Side-chain choices in a minibinder for a Pseudomonas DUF6957 protein

The starting design is a 67-residue minibinder that rests its first two helices against a DUF6957 domain-containing protein from Pseudomonas. All structures and binding outcomes here are computed predictions, with no experimental measurement behind them.

Target sequence, possibly one domain of the protein: MEAAQLAYFLLHGAEHVEGLASSDDQLIELAKTRSGDKPYCVIRSWILLDVMVSHTDEKTLQAQGLQPTVLLGREIIFDSRTQCSRPGGLRSSFLYSQVGSVFESKDTLYYLAGPGFRNHTSLTAVLTLDNVGWRVTQDAM

Starting binder: GKVDLEKMTVAEFKKYIVKHYKKWKKNPSTKGLSIEEFEYTYAKFIDYAQGEISKKELVKILEKYLN

Predicted structure:
């Protein structure tokens, strides 16, 4: 399956979600001042994916403080690890917490710029993203 | 219903699978359902959308596992 075909699927039936409305420069400054020592990204063209998992797996995640939601970003405006924009997309690890339009994984804060989407998918579909060229973030640096 | 499934768009099929998943999550003692059914039906939905199986075949699978 090609990455473009899978991305097309992830948008079918997706719910529209508002993100941070400020300019790129304002969001980069906000992210810099609000992230403390934690790595962060400012991203556009994003999708929140609620992963269909078993009740047992959900409880396992919850015991680790995690939720079965991942973030896809297609446009990385700024990545604090490189101090610049970078090409390509990303897929986060599972959600640790979310406050408004700030998605926090275990090791990274993602500032969700502009409008995006939310949808459900299967775990197999998420793992397929890794195989078709969506990069997995390194939450543990 | 059964007739409604034959008339669904790709987006509607996905929403149908997710609707059943959400019902199952709220009532985890739901008889005869497990995550394997959702993984299987979702995989077949992807096959349909890629043109690898027919709508008729997808409808049969959804009726068997989710109805």
């Amino acid at each position: 399956m090609e990455a473009a075909q899978l991305a097309y699927f992830l948008l079918h039936g997706a719910e529209h979600v508002e993100g941070l409305a400020s300019s790129d420069d304002q969001l980069i400054e906000l992210a810099k001042t609000r992230s403390g020592d934690k790595p962060y990204c400012v991203i556009r063209s994003w999708i929140l994916l609620d992963v269909m998992v078993s009740h047992t797996d959900e409880k396992t995640l919850q015991a680790q403080g995690l939720q079965p939601t991942v973030l896809l970003g297609r446009e990385i405006i700024f990545d604090s690890r490189t101090q610049c924009s970078r090409p390509g997309g990303l897929r986060s690890s599972f959600l640790y917490s979310q406050v408004g339009s700030v998605f926090e994984s275990k090791d990274t804060l993602y500032y969700l710029a502009g409008p995006g989407f939310r949808n459900h998918t299967s775990l197999t579909a998420v793992l397929t993203l890794d195989n078709v060229g969506w990069r997995v973030t390194q939450d543990a640096m | 219903g059964k007739v409604d499934l034959e008339k669904m768009t790709v987006a509607e099929f996905k929403k149908y699978i997710v609707k059943h998943y959400k019902k199952w999550k709220k009532n985890p003692s739901t008889k005869g359902l497990s995550i394997e059914e959702f993984e299987y039906t979702y995989a077949k939905f992807i096959d349909y959308a890629q043109g690898e199986i027919s709508k008729k075949e997808l409808v049969k699978i959804l009726e068997k596992y989710l109805n």

On the binder's first helix, Val10, Lys14 and Lys15 meet the target around Phe9, His12 and Gly13. Binder Tyr21 lies against target Met52 and His120, and binder Lys25 forms a salt bridge with target Glu58. On the second helix, Ile35 touches the target's Met52 to Ser54 loop, Glu39 and Tyr42 meet its Thr121 to Thr124 stretch, and Ile46, Ala49 and Gln50 gather around its Phe9.

Each candidate is made from the baseline, the best design so far, and compared with it. Substitutions are always in the binder.

1. Q: What happens with tyrosine in place of Lys14 and methionine in place of Gln50? A: The candidate is predicted to bind worse, and the baseline stays. In the baseline, Lys14 hydrogen-bonds to the backbone of target Phe9 and His120, while Gln50 rests on target Phe9. The candidate cannot be placed reliably on the target, so no new contacts are available to explain the loss.

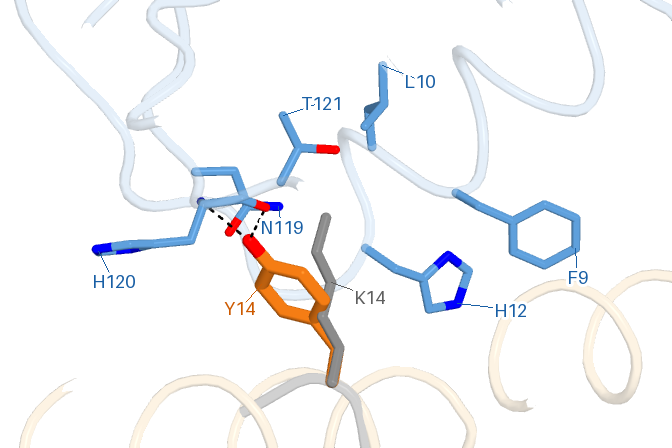
Tyrosine in place of Lys14 near target Phe9, His12 and His120, with the old side chain gray, the new one orange and target residues blue. In every panel, a dashed line is a polar contact in that particular model; only those that persist from model to model count as bonds in the text.

2. Q: What about histidine in place of Lys14 and aspartate in place of Glu39? A: Computed binding goes up sharply, and both substitutions enter the baseline. His14 hydrogen-bonds to target Asn119 and the backbone of target His12 and His120, and touches target Leu10. Its compact ring can both donate and accept hydrogen bonds, which may suit this polar site. The shorter Asp39 loses glutamate's bonds to target Thr124 and the Leu123 backbone. The contacts therefore suggest histidine as the source of the gain, though neither change is tested alone.

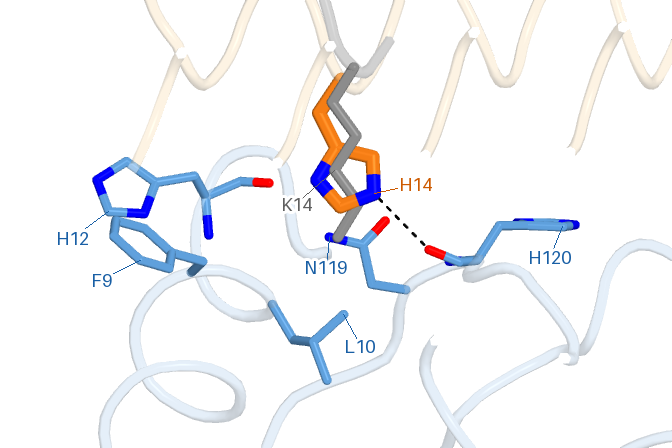
Histidine in place of Lys14, near target His12, Asn119 and His120.

3. Q: How does the design fare with leucine in place of Lys22 and phenylalanine in place of Gln50? A: It is predicted to bind better and becomes the baseline. Leu22 settles against target His120, which lysine only grazes. Phe50 keeps the contacts with target Met1 and Phe9 and adds Gln5. Binder His14, Phe45 and Ile46 gain contact with target Phe9, although His14 lets go of target Leu10 and Asn119. Broader nonpolar packing is a plausible reason for the gain.

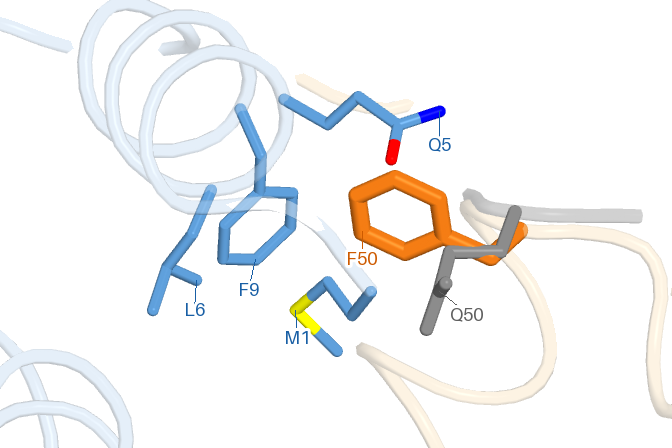
Phenylalanine in place of Gln50, near target Met1, Gln5 and Phe9.

4. Q: What follows from tyrosine in place of His14 and methionine in place of Phe50? A: The candidate is far inferior by the score and is set aside. It removes the histidine that bridges the backbone of target His12 and His120, along with a ring that lies against target Phe9. Tyrosine may be too large for the histidine site, but no dependable model of the complex emerges to check this.

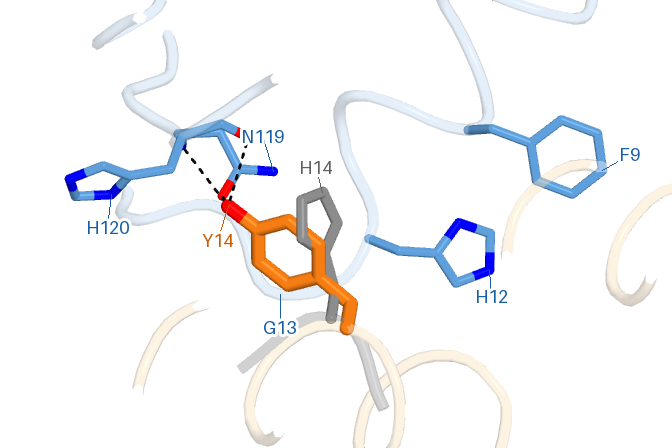
Tyrosine in place of His14, near target Phe9, His12 and His120.

5. Q: What is the effect of serine in place of Lys15 and isoleucine in place of Trp24? A: The pair is expected to hurt, so the baseline holds. Ser15 hardly reaches target Gly13, where lysine makes contact. Ile24 does not maintain tryptophan's packing against target His55, and the backbone hydrogen bond between binder Lys25 and that histidine also disappears. Both smaller side chains seem to lack the necessary reach.

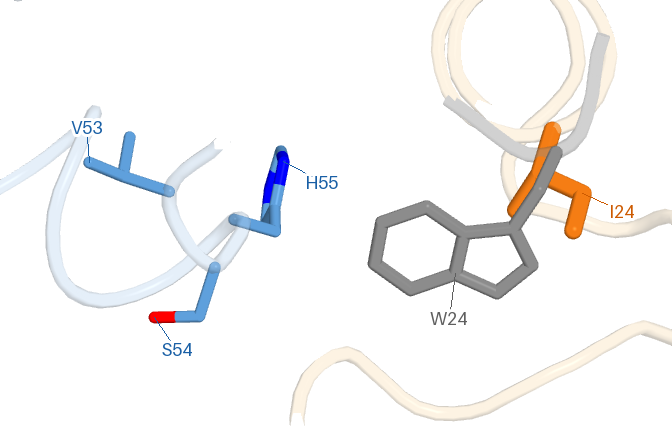
Isoleucine in place of Trp24, near target Val53, Ser54 and His55.

6. Q: What happens with valine in place of Ala49 and alanine in place of Phe50? A: Computed binding goes down steeply, and neither is kept. Val49 touches target Met1 and makes a backbone hydrogen bond with target Gln5, while Ala50 retains only target Met1. Neither position now covers target Phe9. Binder Val10, Ala11 and His14 also lose their links to target His12, suggesting that a local change in shape disturbs the other helix too.

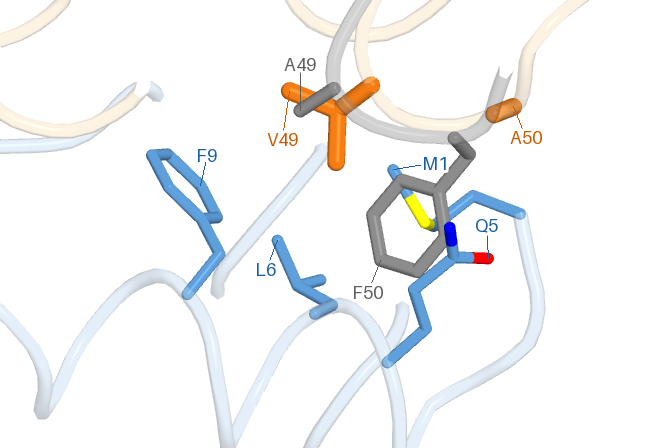
Valine in place of Ala49 and alanine in place of Phe50, near target Met1, Gln5 and Phe9.

7. Q: How about arginine in place of Lys25 and methionine in place of Phe50? A: This candidate is predicted to bind worse and is dropped. Arg25 preserves the salt bridge to target Glu58 and adds a hydrogen bond to target His55. Met50, however, trades target Met1 and Phe9 for Glu2, and binder His14, Phe45 and Ile46 also leave target Phe9. Those losses may outweigh anything arginine adds.

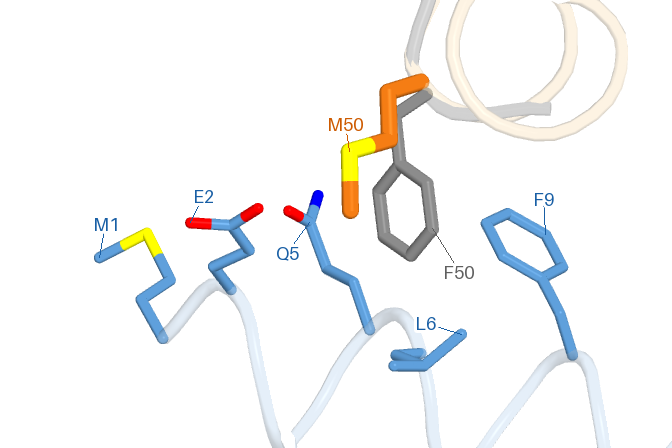
Methionine in place of Phe50, near target Glu2, Gln5 and Phe9.

8. Q: What comes of tryptophan in place of Tyr21 and glycine in place of Lys25? A: Together they are expected to hurt greatly, leaving the baseline unchanged. Trp21 still touches target Met52 but loses target His120 and the hydrogen bond to the target's Val53 backbone, probably for lack of tyrosine's hydroxyl. Gly25 gives up target His55 and Glu58, and glycine also tends to destabilize helices. Contacts with target His12 are lost as well.

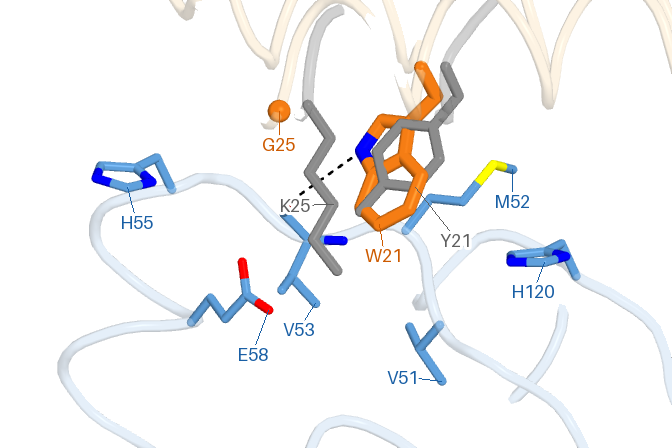
Tryptophan in place of Tyr21 and glycine in place of Lys25, near target Met52, Val53, Glu58 and His120.

9. Q: What do alanine in place of Val10 and phenylalanine in place of Tyr42 do? A: They send computed binding far down and are not carried forward. Ala10 only brushes target His12, against which valine packs. Phe42 remains against target Met52, Thr121 and Ser122, but loses target Phe9 and has no hydroxyl to bond with target Thr121. That bond may matter considerably, though its share cannot be separated from valine's.

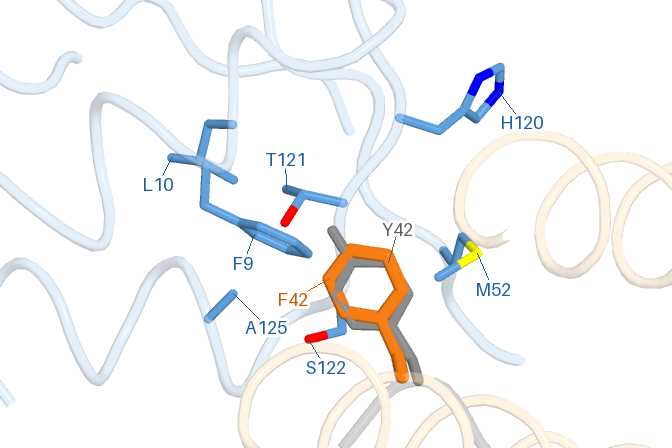
Phenylalanine in place of Tyr42, near target Met52, Thr121 and Ser122.

10. Q: What results from arginine in place of Lys25 and serine in place of Phe50? A: The candidate is inferior by the score, and the baseline stands. Arg25 keeps the salt bridge to target Glu58, but this time both it and binder Pro28 lose target His55. The small Ser50 scarcely meets target Gln5 and Phe9, probably leaving exposed a surface that phenylalanine covers.

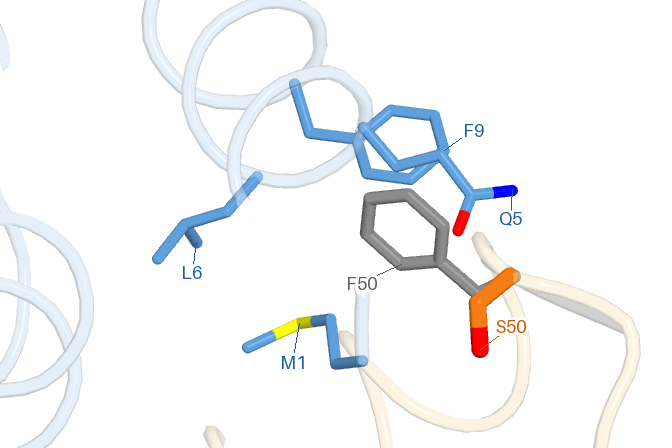
Serine in place of Phe50, near target Met1, Gln5 and Phe9.

11. Q: What happens with leucine in place of Lys15, phenylalanine in place of Lys25, valine in place of Ile35 and asparagine in place of Ile46? A: The candidate is predicted to bind much worse and is discarded. It removes the charge that pairs with target Glu58, shortens a side chain beside target Val53 and Ser54, and puts a polar group where isoleucine meets target Met1 and Phe9. Its position on the target is too uncertain to tell which changes matter.

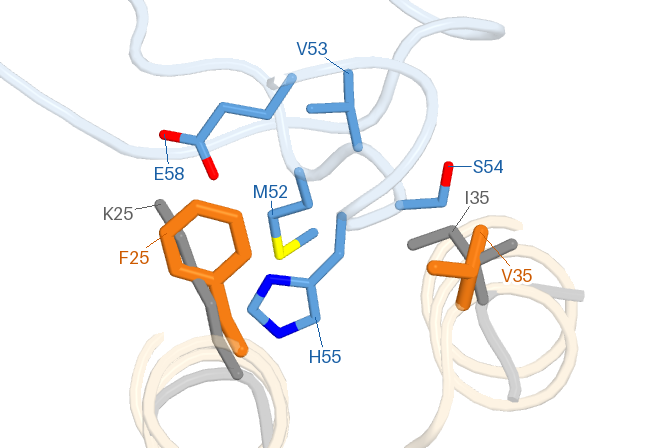
Phenylalanine in place of Lys25 and valine in place of Ile35, overlaid on the baseline's pose near target Val53, His55 and Glu58.

12. Q: What happens with glutamate in place of Asp39, leucine in place of Ile46, glutamine in place of Phe50 and glutamate in place of Tyr65? A: Computed binding goes up, and all four pass into the baseline. The longer Glu39 regains hydrogen bonds to target Thr124 and the Leu123 backbone. Leu46 keeps target Met1 and exchanges target Phe9 for Leu6. Gln50 still covers target Met1 and Phe9, so a ring appears unnecessary there, although binder His14 and Phe45 lose their Phe9 contacts. Position 65, on the third helix, has no lasting target contact before or after. The restored bonds may contribute, but no substitution is isolated.

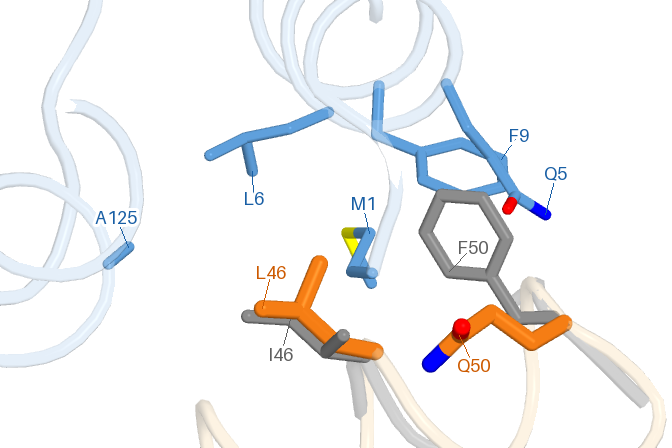
Glutamine in place of Phe50 and leucine in place of Ile46, near target Met1, Leu6 and Phe9.

13. Q: How does the design fare with lysine in place of Val10, leucine in place of Tyr21, methionine in place of Ile35 and histidine in place of Tyr42? A: It is far inferior by the score, so the baseline remains. The two replaced tyrosines both lie against target Met52, and supply hydrogen bonds to the target's Val53 backbone and Thr121. Losing them could be costly, but without a trustworthy bound arrangement the cause stays open.

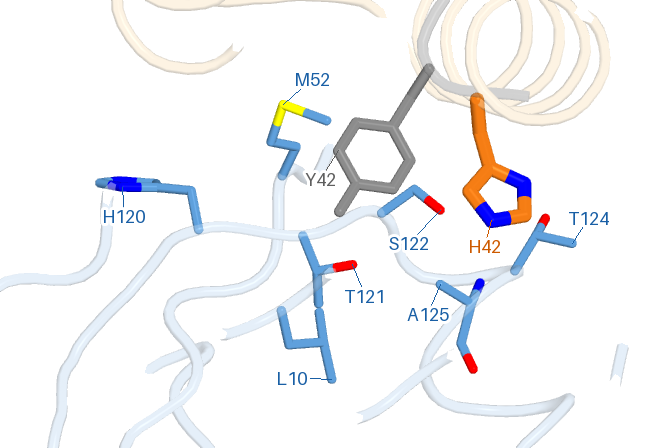
Histidine in place of Tyr42, overlaid on the baseline's pose near target Met52, Thr121 and Ser122.

14. Q: What about arginine in place of both His14 and Lys25? A: The pair is expected to hurt substantially and is not adopted. Arg14 bonds to the backbone of target Phe9 and His12 and touches target Asn119, but loses histidine's link to target His120. Arg25 holds target Glu58 without the backbone bond to target His55. Target Met52 gains binder Leu22 but loses binder Ile35 and Tyr42, so the longer side chains may shift how the helices sit.

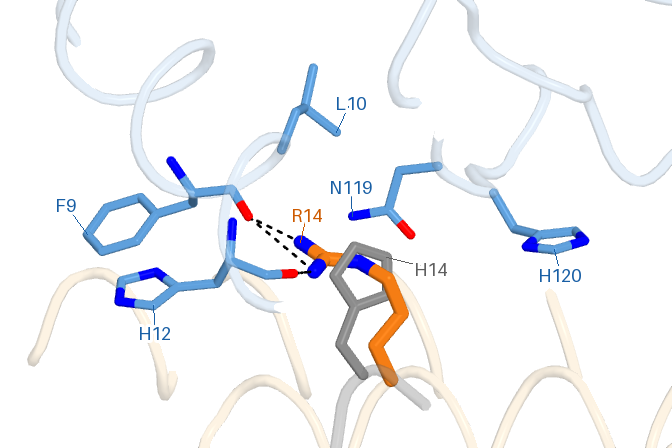
Arginine in place of His14, near target Phe9, His12, Asn119 and His120.

15. Q: What is the effect of tyrosine in place of Val10 and leucine in place of His14? A: Computed binding goes down heavily, and the baseline is retained. Tyr10 rests on target His12, as valine does. Leu14 touches target Gly13, but its hydrocarbon side chain cannot hydrogen-bond to the backbone of target His12 and His120, a likely cost. Binder Phe38 gains contacts, while binder Lys15, Pro28 and Ile35 lose target Gly13, His55 and Met52, respectively.

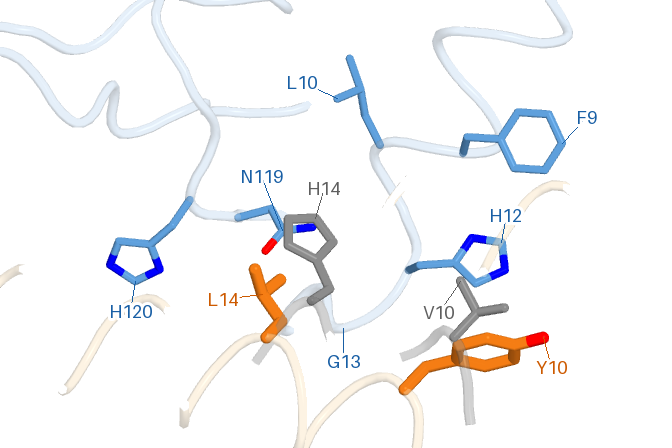
Leucine in place of His14 and tyrosine in place of Val10, near target His12, Gly13 and His120.

16. Q: What follows from glutamate in place of Tyr42 and isoleucine in place of Leu46? A: The candidate is predicted to bind far worse, and neither change is kept. No reliable placement is found, so its contacts are unknown. Because earlier baselines tolerate Ile46, suspicion falls on Glu42, which puts a charge where an aromatic ring lies against target Met52, Thr121 and Ser122.

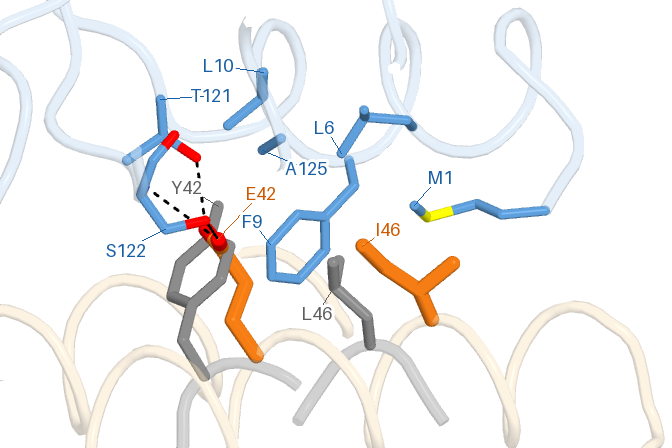
Glutamate in place of Tyr42 and isoleucine in place of Leu46, near target Leu6, Phe9, Thr121 and Ser122.

The best design in the series is candidate 12, which is predicted to bind far better than the start. It differs from the start by histidine in place of Lys14, leucine in place of Lys22, leucine in place of Ile46 and glutamate in place of Tyr65.

Final binder: GKVDLEKMTVAEFHKYIVKHYLKWKKNPSTKGLSIEEFEYTYAKFLDYAQGEISKKELVKILEKELN

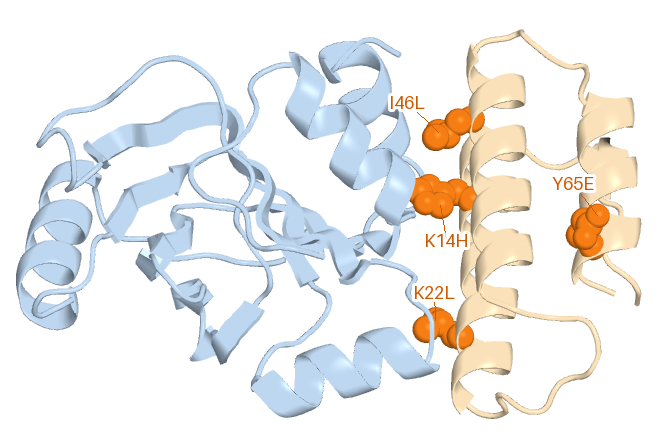
The whole final complex, with the target pale blue, the binder pale orange and side chains that differ from the start as orange spheres.

Every candidate combines substitutions, so what this target wants at any single position is an inference. On the binder's first helix, the predictions favor histidine at 14 to bridge the backbone of target His12 and His120, and tyrosine at 21 to cover target Met52 and bond to the Val53 backbone. Around these they favor valine at 10, lysine at 15, leucine at 22, tryptophan at 24 and lysine at 25, meeting target His12, Gly13, His120, His55 and Glu58, respectively.

On the second helix, they favor tyrosine at 42, with its ring against target Met52 and its hydroxyl available to target Thr121. Isoleucine at 35 covers the target's Met52 loop, and glutamate at 39 reaches target Leu123 and Thr124, though aspartate also appears in improved designs. The target's Met1, Leu6 and Phe9 patch suits leucine or isoleucine at 46, alanine at 49, and glutamine or phenylalanine at 50.

The predictions disfavor candidates that replace Tyr21, Lys25 or Tyr42 of the binder, put tyrosine, arginine or leucine at 14, or put methionine, alanine or serine at 50. Overall, they favor keeping hydrogen bonds to the target's exposed backbone together with close packing around them.